# Interface mutations in a nanobody directed at a Dabb family protein

The target was a Dabb family protein from Bacteroidota.

Target sequence: MSIDLSKDGSSFVHHVFFYLKNPDNASAAEQLIDGLKKLTQVPTIQYYHIGLPAPTDRDVILGDYSISWLCLFKNLEEEEIYQSHPIHLKFIEECAHLWEKVEVFDSI

Starting nanobody, numbered sequentially rather than by an antibody scheme: QLQLVESGGGLVQAGGSLRLSCTASGSTTTMGWFRQGPGKEREFVAVIRVLGGRTYYVDSVKGRFTISRDNAKNTLYLQMNSLKSEDTAVYYCAAIANNIGVKLYWGKGTRVTVSS

Computed backbone of the complex, before any changes:
């Protein structure tokens, strides 16, 4: 027996880690989270999670990011639609000033 | 750092056509066009993904405008057909740089005036 972790057969995972310029500023974190909530309206997103670093501390854990953005898409094509969607462009326009960098892990 | 240089704006009669161009100075992941009409906020028009060439348009321009890109010239185009007075605006090229900062850069804009 195998467990399918994709809700609707989704097979593309897009996982973004945001590093804020001012990680201790609660207002900056709130602004980014509000922007991500708007970003969830992109219709190709099958599942999402907006998260903070968990309180775990093993040496292999990378916990120095500010906010985690996880998306599932049906496939590569639907993730590319997300990337070109005007809601996504608006998110970048309004929020990119908040972070110094992002790290992205895409998997299938 | 990323520079975007637009051209091709001008005065055109309703029903006419115009082609805008935008050349990027560096690597991009996404390029697009926005516009700002008199007294209005800047609004999305069209976008293209550099890899794969997927496009998206605002509903008001679908079937009339075509976004495209010449990868060799690093140049974005907007072919605007069946122009209407409501298309009058300053058109801005926009791009997301292919770097870890993931920032949106803007050109200076090119004016399109559609006369009735």
């Amino acid at each position: 027996m195998s467990i399918d972790l994709s809700k609707d057969g989704s097979s593309f995972v897009h996982h973004v880690f945001f590093y804020l310029k001012n990680p201790d500023n609660a207002s900056a974190a709130e602004q980014l989270i509000d922007g991500l909530k708007k970003l969830t309206q992109v219709p190709t997103i099958q599942y999402y999670h907006i998260g903070l670093p968990a309180p775990t501390d093993r040496d292999v854990i990378l916990g120095d990011y500010s906010i985690s953005w996880l998306c599932l898409f049906k496939n590569l094509e639907e993730e590319e639609i997300y990337q070109s969607h005007p809601i996504h462009l608006k998110f970048i326009e309004e929020c990119a000033h908040l972070w110094e960098k992002v790290e992205v892990f895409d998997s299938i | 750092q990323l520079q975007l240089v637009e051209s091709g704006g001008g005065l055109v009669q309703a029903g006419g056509s115009l082609r805008l161009s935008c050349t990027a100075s560096g690597s991009t992941t996404t390029m697009g066009w926005f516009r700002q009409g008199p007294g209005k906020e800047r609004e999305f028009v069209a976008v293209i993904r550099v890899l794969g060439g997927r496009t998206y348009y605002v509903d008001s321009v679908k079937g009339r405008f075509t976004i495209s890109r010449d990868n060799a010239k690093n140049t974005l185009y907007l072919q605007m057909n069946s122009l209407k007075s409501e298309d009058t605006a300053v058109y801005y090229c926009a791009a997301i740089a292919n770097n870890i900062g993931v920032k949106l850069y803007w050109g200076k804009g090119t004016r399109v005036t559609v006369s009735s």

All structures and binding outcomes described here were computational predictions, and none was confirmed by experiment.

## The CDR3 loop and its surroundings

The first variant combined I100P and G101L in the binder's CDR3. I100 had rested against target K101 and shared a backbone hydrogen bond with target V102, while the G101 backbone bonded to target W99. With both mutations applied, predicted binding was maintained, and the starting sequence remained the working design. The variant could not be placed reliably, so its contacts offered no explanation.

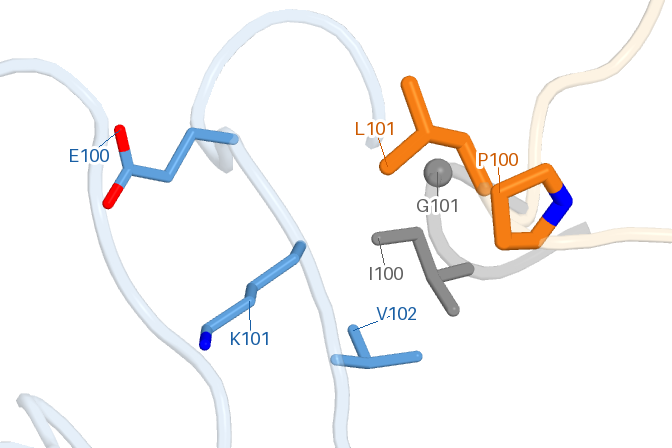
Binder G101L and I100P near target E100, K101 and V102, with old side chains gray, new ones orange and target residues blue. Throughout, dashed lines are the polar contacts of just the one model drawn; only those that persist from model to model count as bonds in the text.

The next variant carried I100N, V102L and L104K, at binder positions that had touched target K101, V102 and E93, respectively. It was flagged for a predicted loss of affinity. No dependable complex emerged, but exchanging two hydrophobic side chains for polar ones may have cost packing that a lysine near target E93 could not repay.

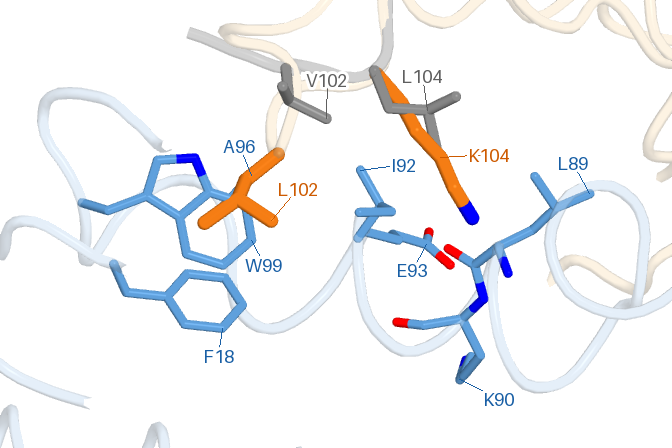
Binder V102L and L104K, superimposed on the earlier pose, with target F18, L89, K90, I92, E93, A96 and W99.

T30L altered a CDR1 residue that grazed target Q83 and L89, and Y56A removed a ring lying against target H85 and P86. After these mutations, the binder was expected to hold the target more loosely than the working design did. Its placement was uncertain, and loss of the ring was a plausible but unisolated cause.

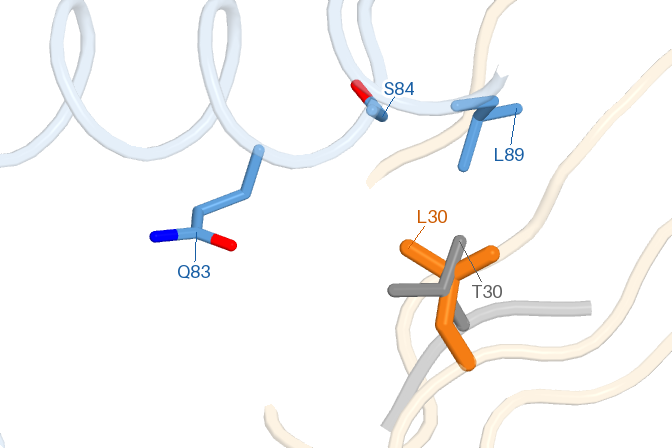
Binder T30L beside target Q83, S84 and L89.

Y56R replaced the same ring, together with I96N and L104K in CDR3, where I96 had brushed target L89 and I92 and L104 had met target E93. This variant's predicted affinity decreased. Its contacts were unresolved, although all three mutations added polarity along a partly hydrophobic surface, where burying such groups would probably be costly.

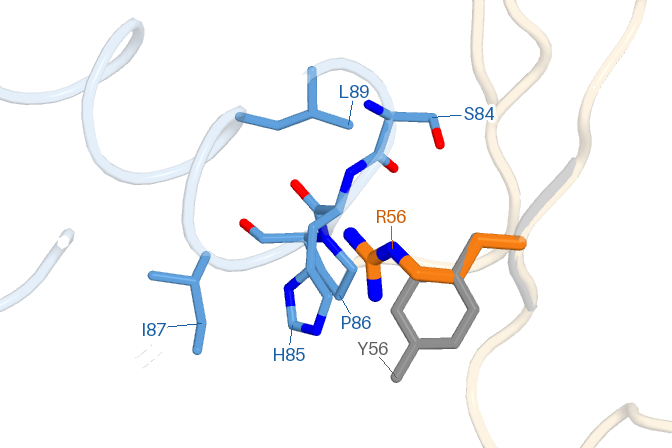
Binder Y56R, superimposed on the earlier pose, with target S84, H85, P86, I87 and L89.

T30S and G101L changed the threonine near target Q83 and L89 and the glycine bonded to target W99. Modelled binding went down, and no trustworthy structure showed why. Leucine at 101 had been tolerated alongside I100P, so either the serine was responsible or the leucine's effect depended on its neighbour.

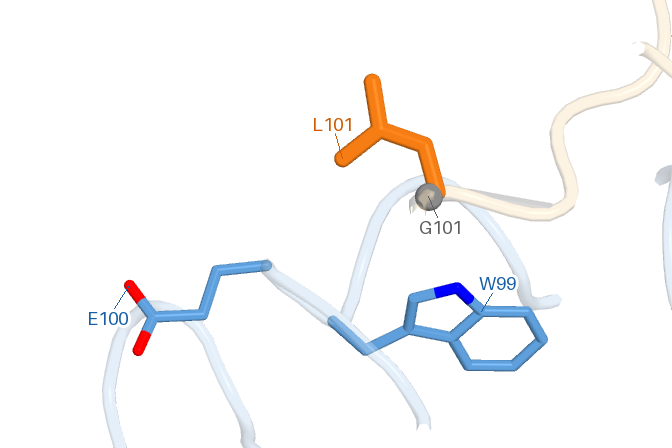
Binder G101L beside target W99 and E100.

## CDR2 and CDR3 against the target's helices and strand

R49S shortened a CDR2 arginine that formed a salt bridge with target E80 and lay along target Q83 and S84. With this mutation alone, predicted binding was reduced. The new geometry was unclear, but serine has neither the charge nor the reach of arginine and presumably could not replace those interactions.

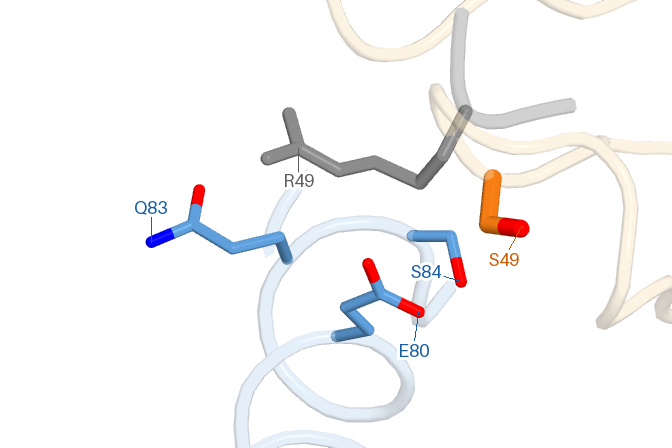
Binder R49S with target E80, Q83 and S84.

V102W enlarged the binder valine that touched the target's own V102, a strand residue. The prediction flagged a possible affinity loss. No reliable arrangement was found, and the indole may simply have been too bulky for the space beside the strand.

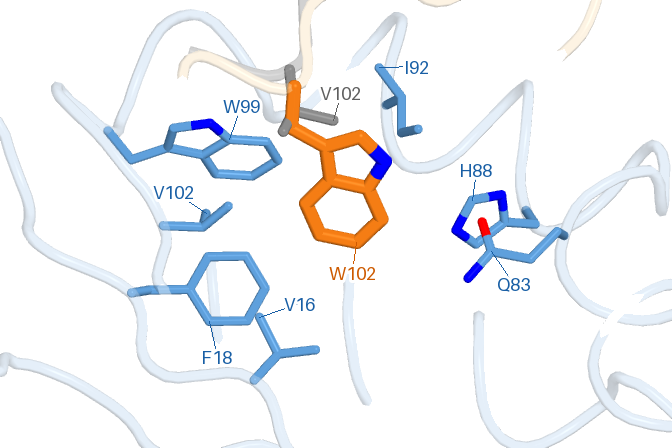
Binder V102W among target V16, F18, Q83, H88, I92, W99 and V102.

R54F replaced a CDR2 arginine that contacted target E77, E80 and I81 and formed a salt bridge with E77. After R54F, the binder was predicted to grip more tightly than the working design, and the mutation was carried forward. The phenylalanine settled against target I81 and S84. Covering the isoleucine with a nonpolar ring was apparently worth more than the salt bridge.

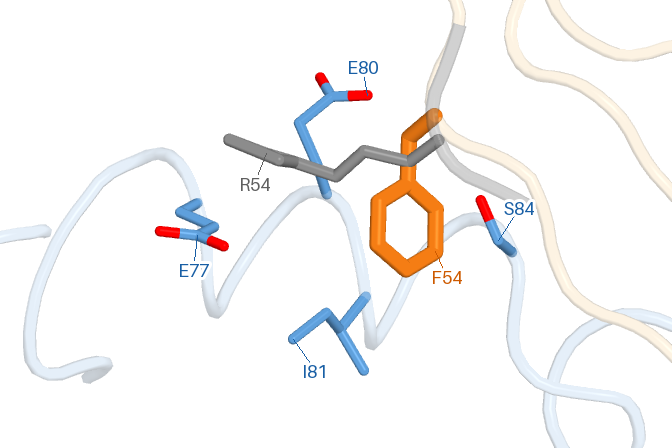
Binder R54F with target E77, E80, I81 and S84.

F54W, Y56G and V102A were then combined. Binder F54 had covered target I81 and S84, Y56 had met target P86, and binder V102 had met target V102. The variant's computed affinity decreased sharply, with no well-defined complex. Stripping back two packing side chains was a likely cause, and the tryptophan's own effect could not be separated.

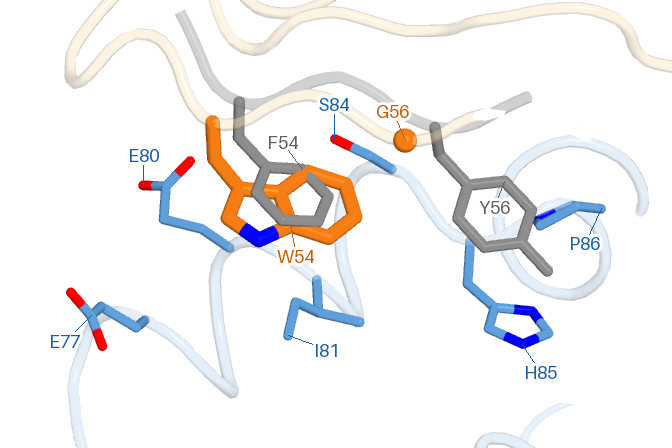
Binder F54W and Y56G with target E77, E80, I81, S84, H85 and P86.

## The helical face from target E80 to E93

G52S added a side chain at a CDR2 position with no stable target contact, while L104F enlarged the CDR3 leucine touching target E93. Predicted binding went up markedly, and this variant became the working design. S52 formed a hydrogen bond with target E80, and F104 spread across target L89, I92 and E93, although the salt bridge between binder R42 and target E93 disappeared. The new bond, the broader hydrophobic cover or both could have supplied the gain.

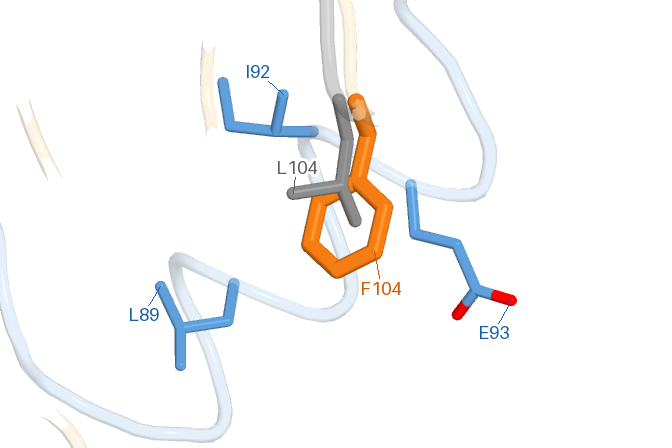
Binder L104F against target L89, I92 and E93.

R49S and S52T changed the salt-bridge and hydrogen-bond partners of target E80, and Y56F removed the hydroxyl from the ring on target P86. With all three applied, predicted binding was greatly reduced. S49 only skimmed target S84, and T52 touched target E80 without bonding to it. F56 reached target I81, S84, H85 and P86, but binder V47 and F54 lost target S84, and the two V102 residues separated. Losing both polar links to E80 probably outweighed the ring's wider contact.

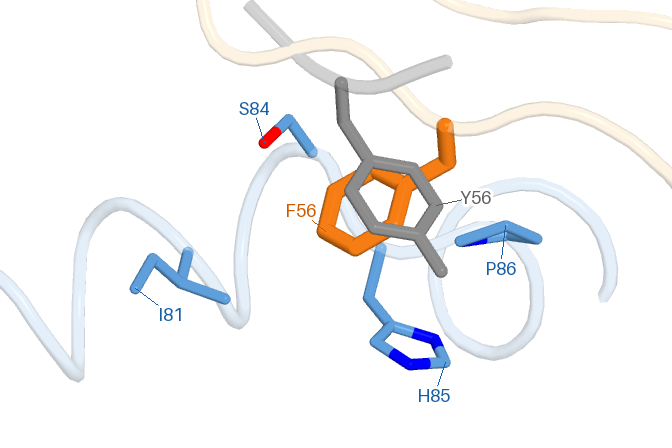
Binder Y56F with target I81, S84, H85 and P86.

Another variant joined F54K, I96L and I100Q. F54 had lain on target I81 and S84, I96 on target I92, and I100 on target K101 while bonding to the strand backbone. The combination was flagged for a large predicted loss and could not be positioned with confidence. Returning a positive charge to position 54 may have undone the benefit of phenylalanine, though the other mutations could have contributed.

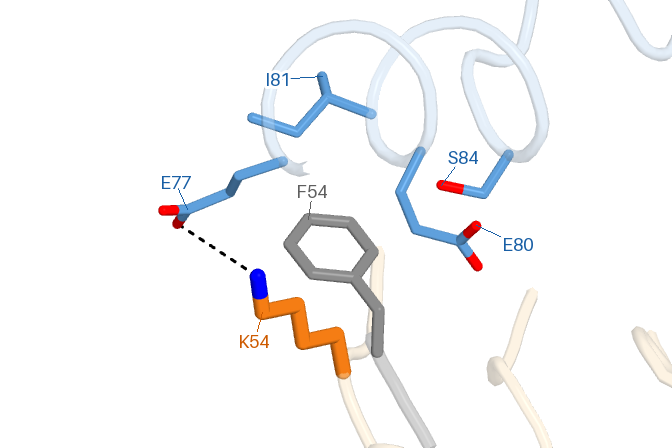
Binder F54K near target E77, E80, I81 and S84.

R49N, made alone, removed the arginine that spanned target E80, Q83 and S84 and paired with the glutamate's charge. Afterwards, the binder was expected to hold far more loosely than the working design. No clear binding mode emerged. Together with R49S, this suggested that a shorter, neutral polar group could not stand in for arginine.

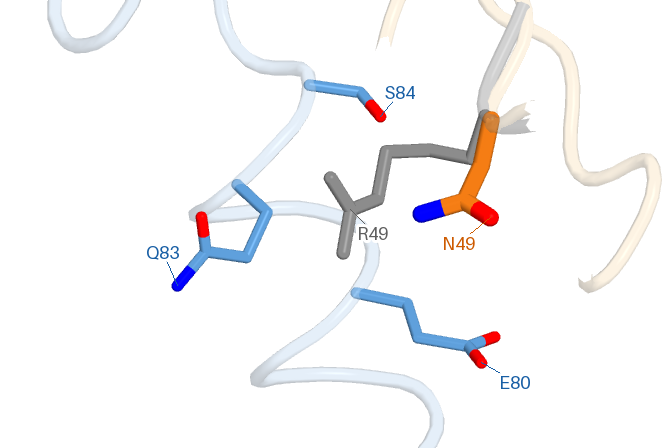
Binder R49N with target E80, Q83 and S84.

## The strand edge and neighbouring helices

I100P, G101E and V102L rewrote the CDR3 segment that touched target K101 and V102 and made backbone hydrogen bonds to target V102 and W99. The variant's predicted affinity increased, and all three mutations entered the working design. The new residues kept those contacts, while binder K103 no longer sat close to the like charge of target K21. Relief of that repulsion, a loop stiffened by proline or fuller packing by leucine might each have helped, but none was tested alone.

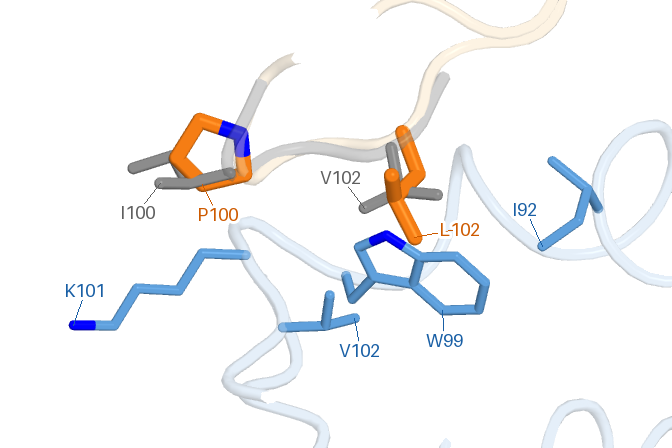
Binder V102L and I100P with target I92, W99, K101 and V102.

F54L, I96L and E101K followed. F54 had contacted target E80, I81 and S84, I96 had touched target I92, and the E101 backbone had bonded to target W99. Modelled binding stayed about level, so the working design was unchanged. L54 kept target E80 and I81, and L96 and K101 preserved their predecessors' contacts. Among other shifts, binder R42 regained its salt bridge with target E93 while binder F34 left target L89. Gains and losses may have cancelled, and a backbone bond need not depend on side-chain charge.

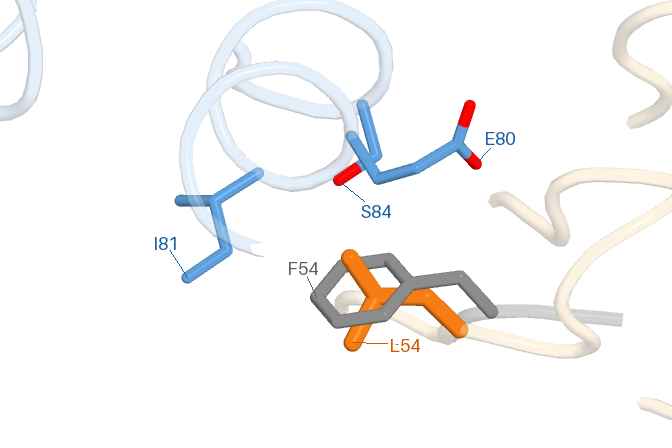
Binder F54L beside target E80, I81 and S84.

R49N was paired with F104H, altering the arginine on target E80, Q83 and S84 and the ring over target L89, I92 and E93. With both applied, predicted binding was strongly reduced, and the complex was poorly defined. Histidine may suit that hydrophobic patch less well, but R49N alone had already produced a large loss.

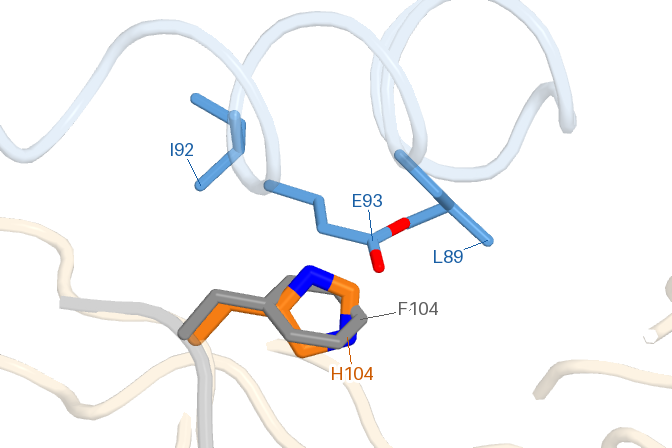
Binder F104H with target L89, I92 and E93.

E101L and K103P changed the glutamate whose backbone bonded to target W99 and a lysine that lightly touched target A96. The prediction flagged a substantial affinity loss. L101 kept the bond and added contact with target E100, whereas P103 made no lasting contact and binder R49 lost target S84. These small changes did not readily explain the loss, although proline may have strained the loop.

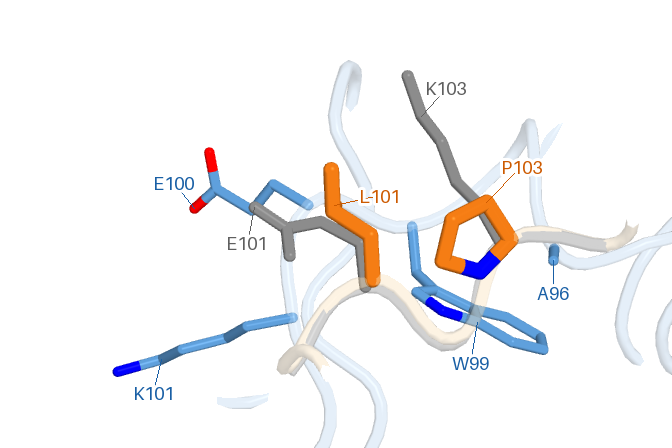
Binder E101L and K103P with target A96, W99, E100 and K101.

## The interface as a whole

The best design overall carried G52S, R54F, I100P, G101E, V102L and L104F, and its predicted binding was far better than that of the starting nanobody.

Final sequence: QLQLVESGGGLVQAGGSLRLSCTASGSTTTMGWFRQGPGKEREFVAVIRVLSGFTYYVDSVKGRFTISRDNAKNTLYLQMNSLKSEDTAVYYCAAIANNPELKFYWGKGTRVTVSS

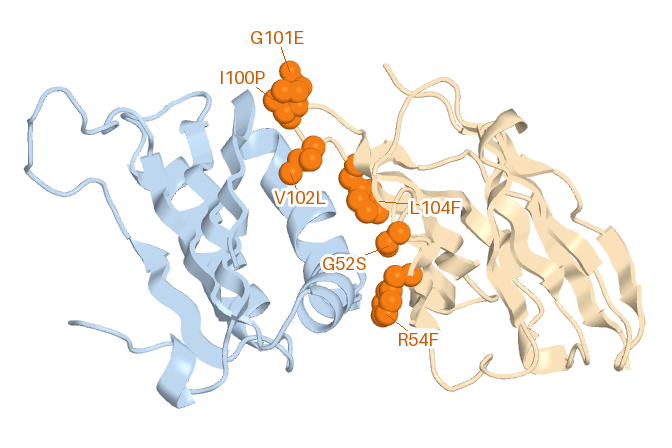
The final complex, with the target pale blue, the binder pale orange and side chains that differ from the start as orange spheres.

On the target's helical face, the predictions favored polar partners for E80 amid hydrophobic packing. Binder R49 supplied the salt bridge and S52 a hydrogen bond. Position 54 did better with phenylalanine than arginine over target I81, and leucine was tolerated in combination. F104 covered target L89 and I92, though its benefit was never separated from that of S52. Binder Y56 on target P86, together with binder F34, F44, V47, I96 and W106, completed this surface.

At the strand edge, the predictions favored a CDR3 that kept its backbone bonds to target W99 and V102. Binder P100, E101 and L102 did best as a set, with a medium-sized aliphatic residue apparently suiting position 102. The clearest things to avoid were short, neutral replacements for R49 and tryptophan at 102. Variants that removed the ring at 56, put polar residues at 100 or 104, or placed proline at 103 were also predicted to bind less well, although each carried other mutations too.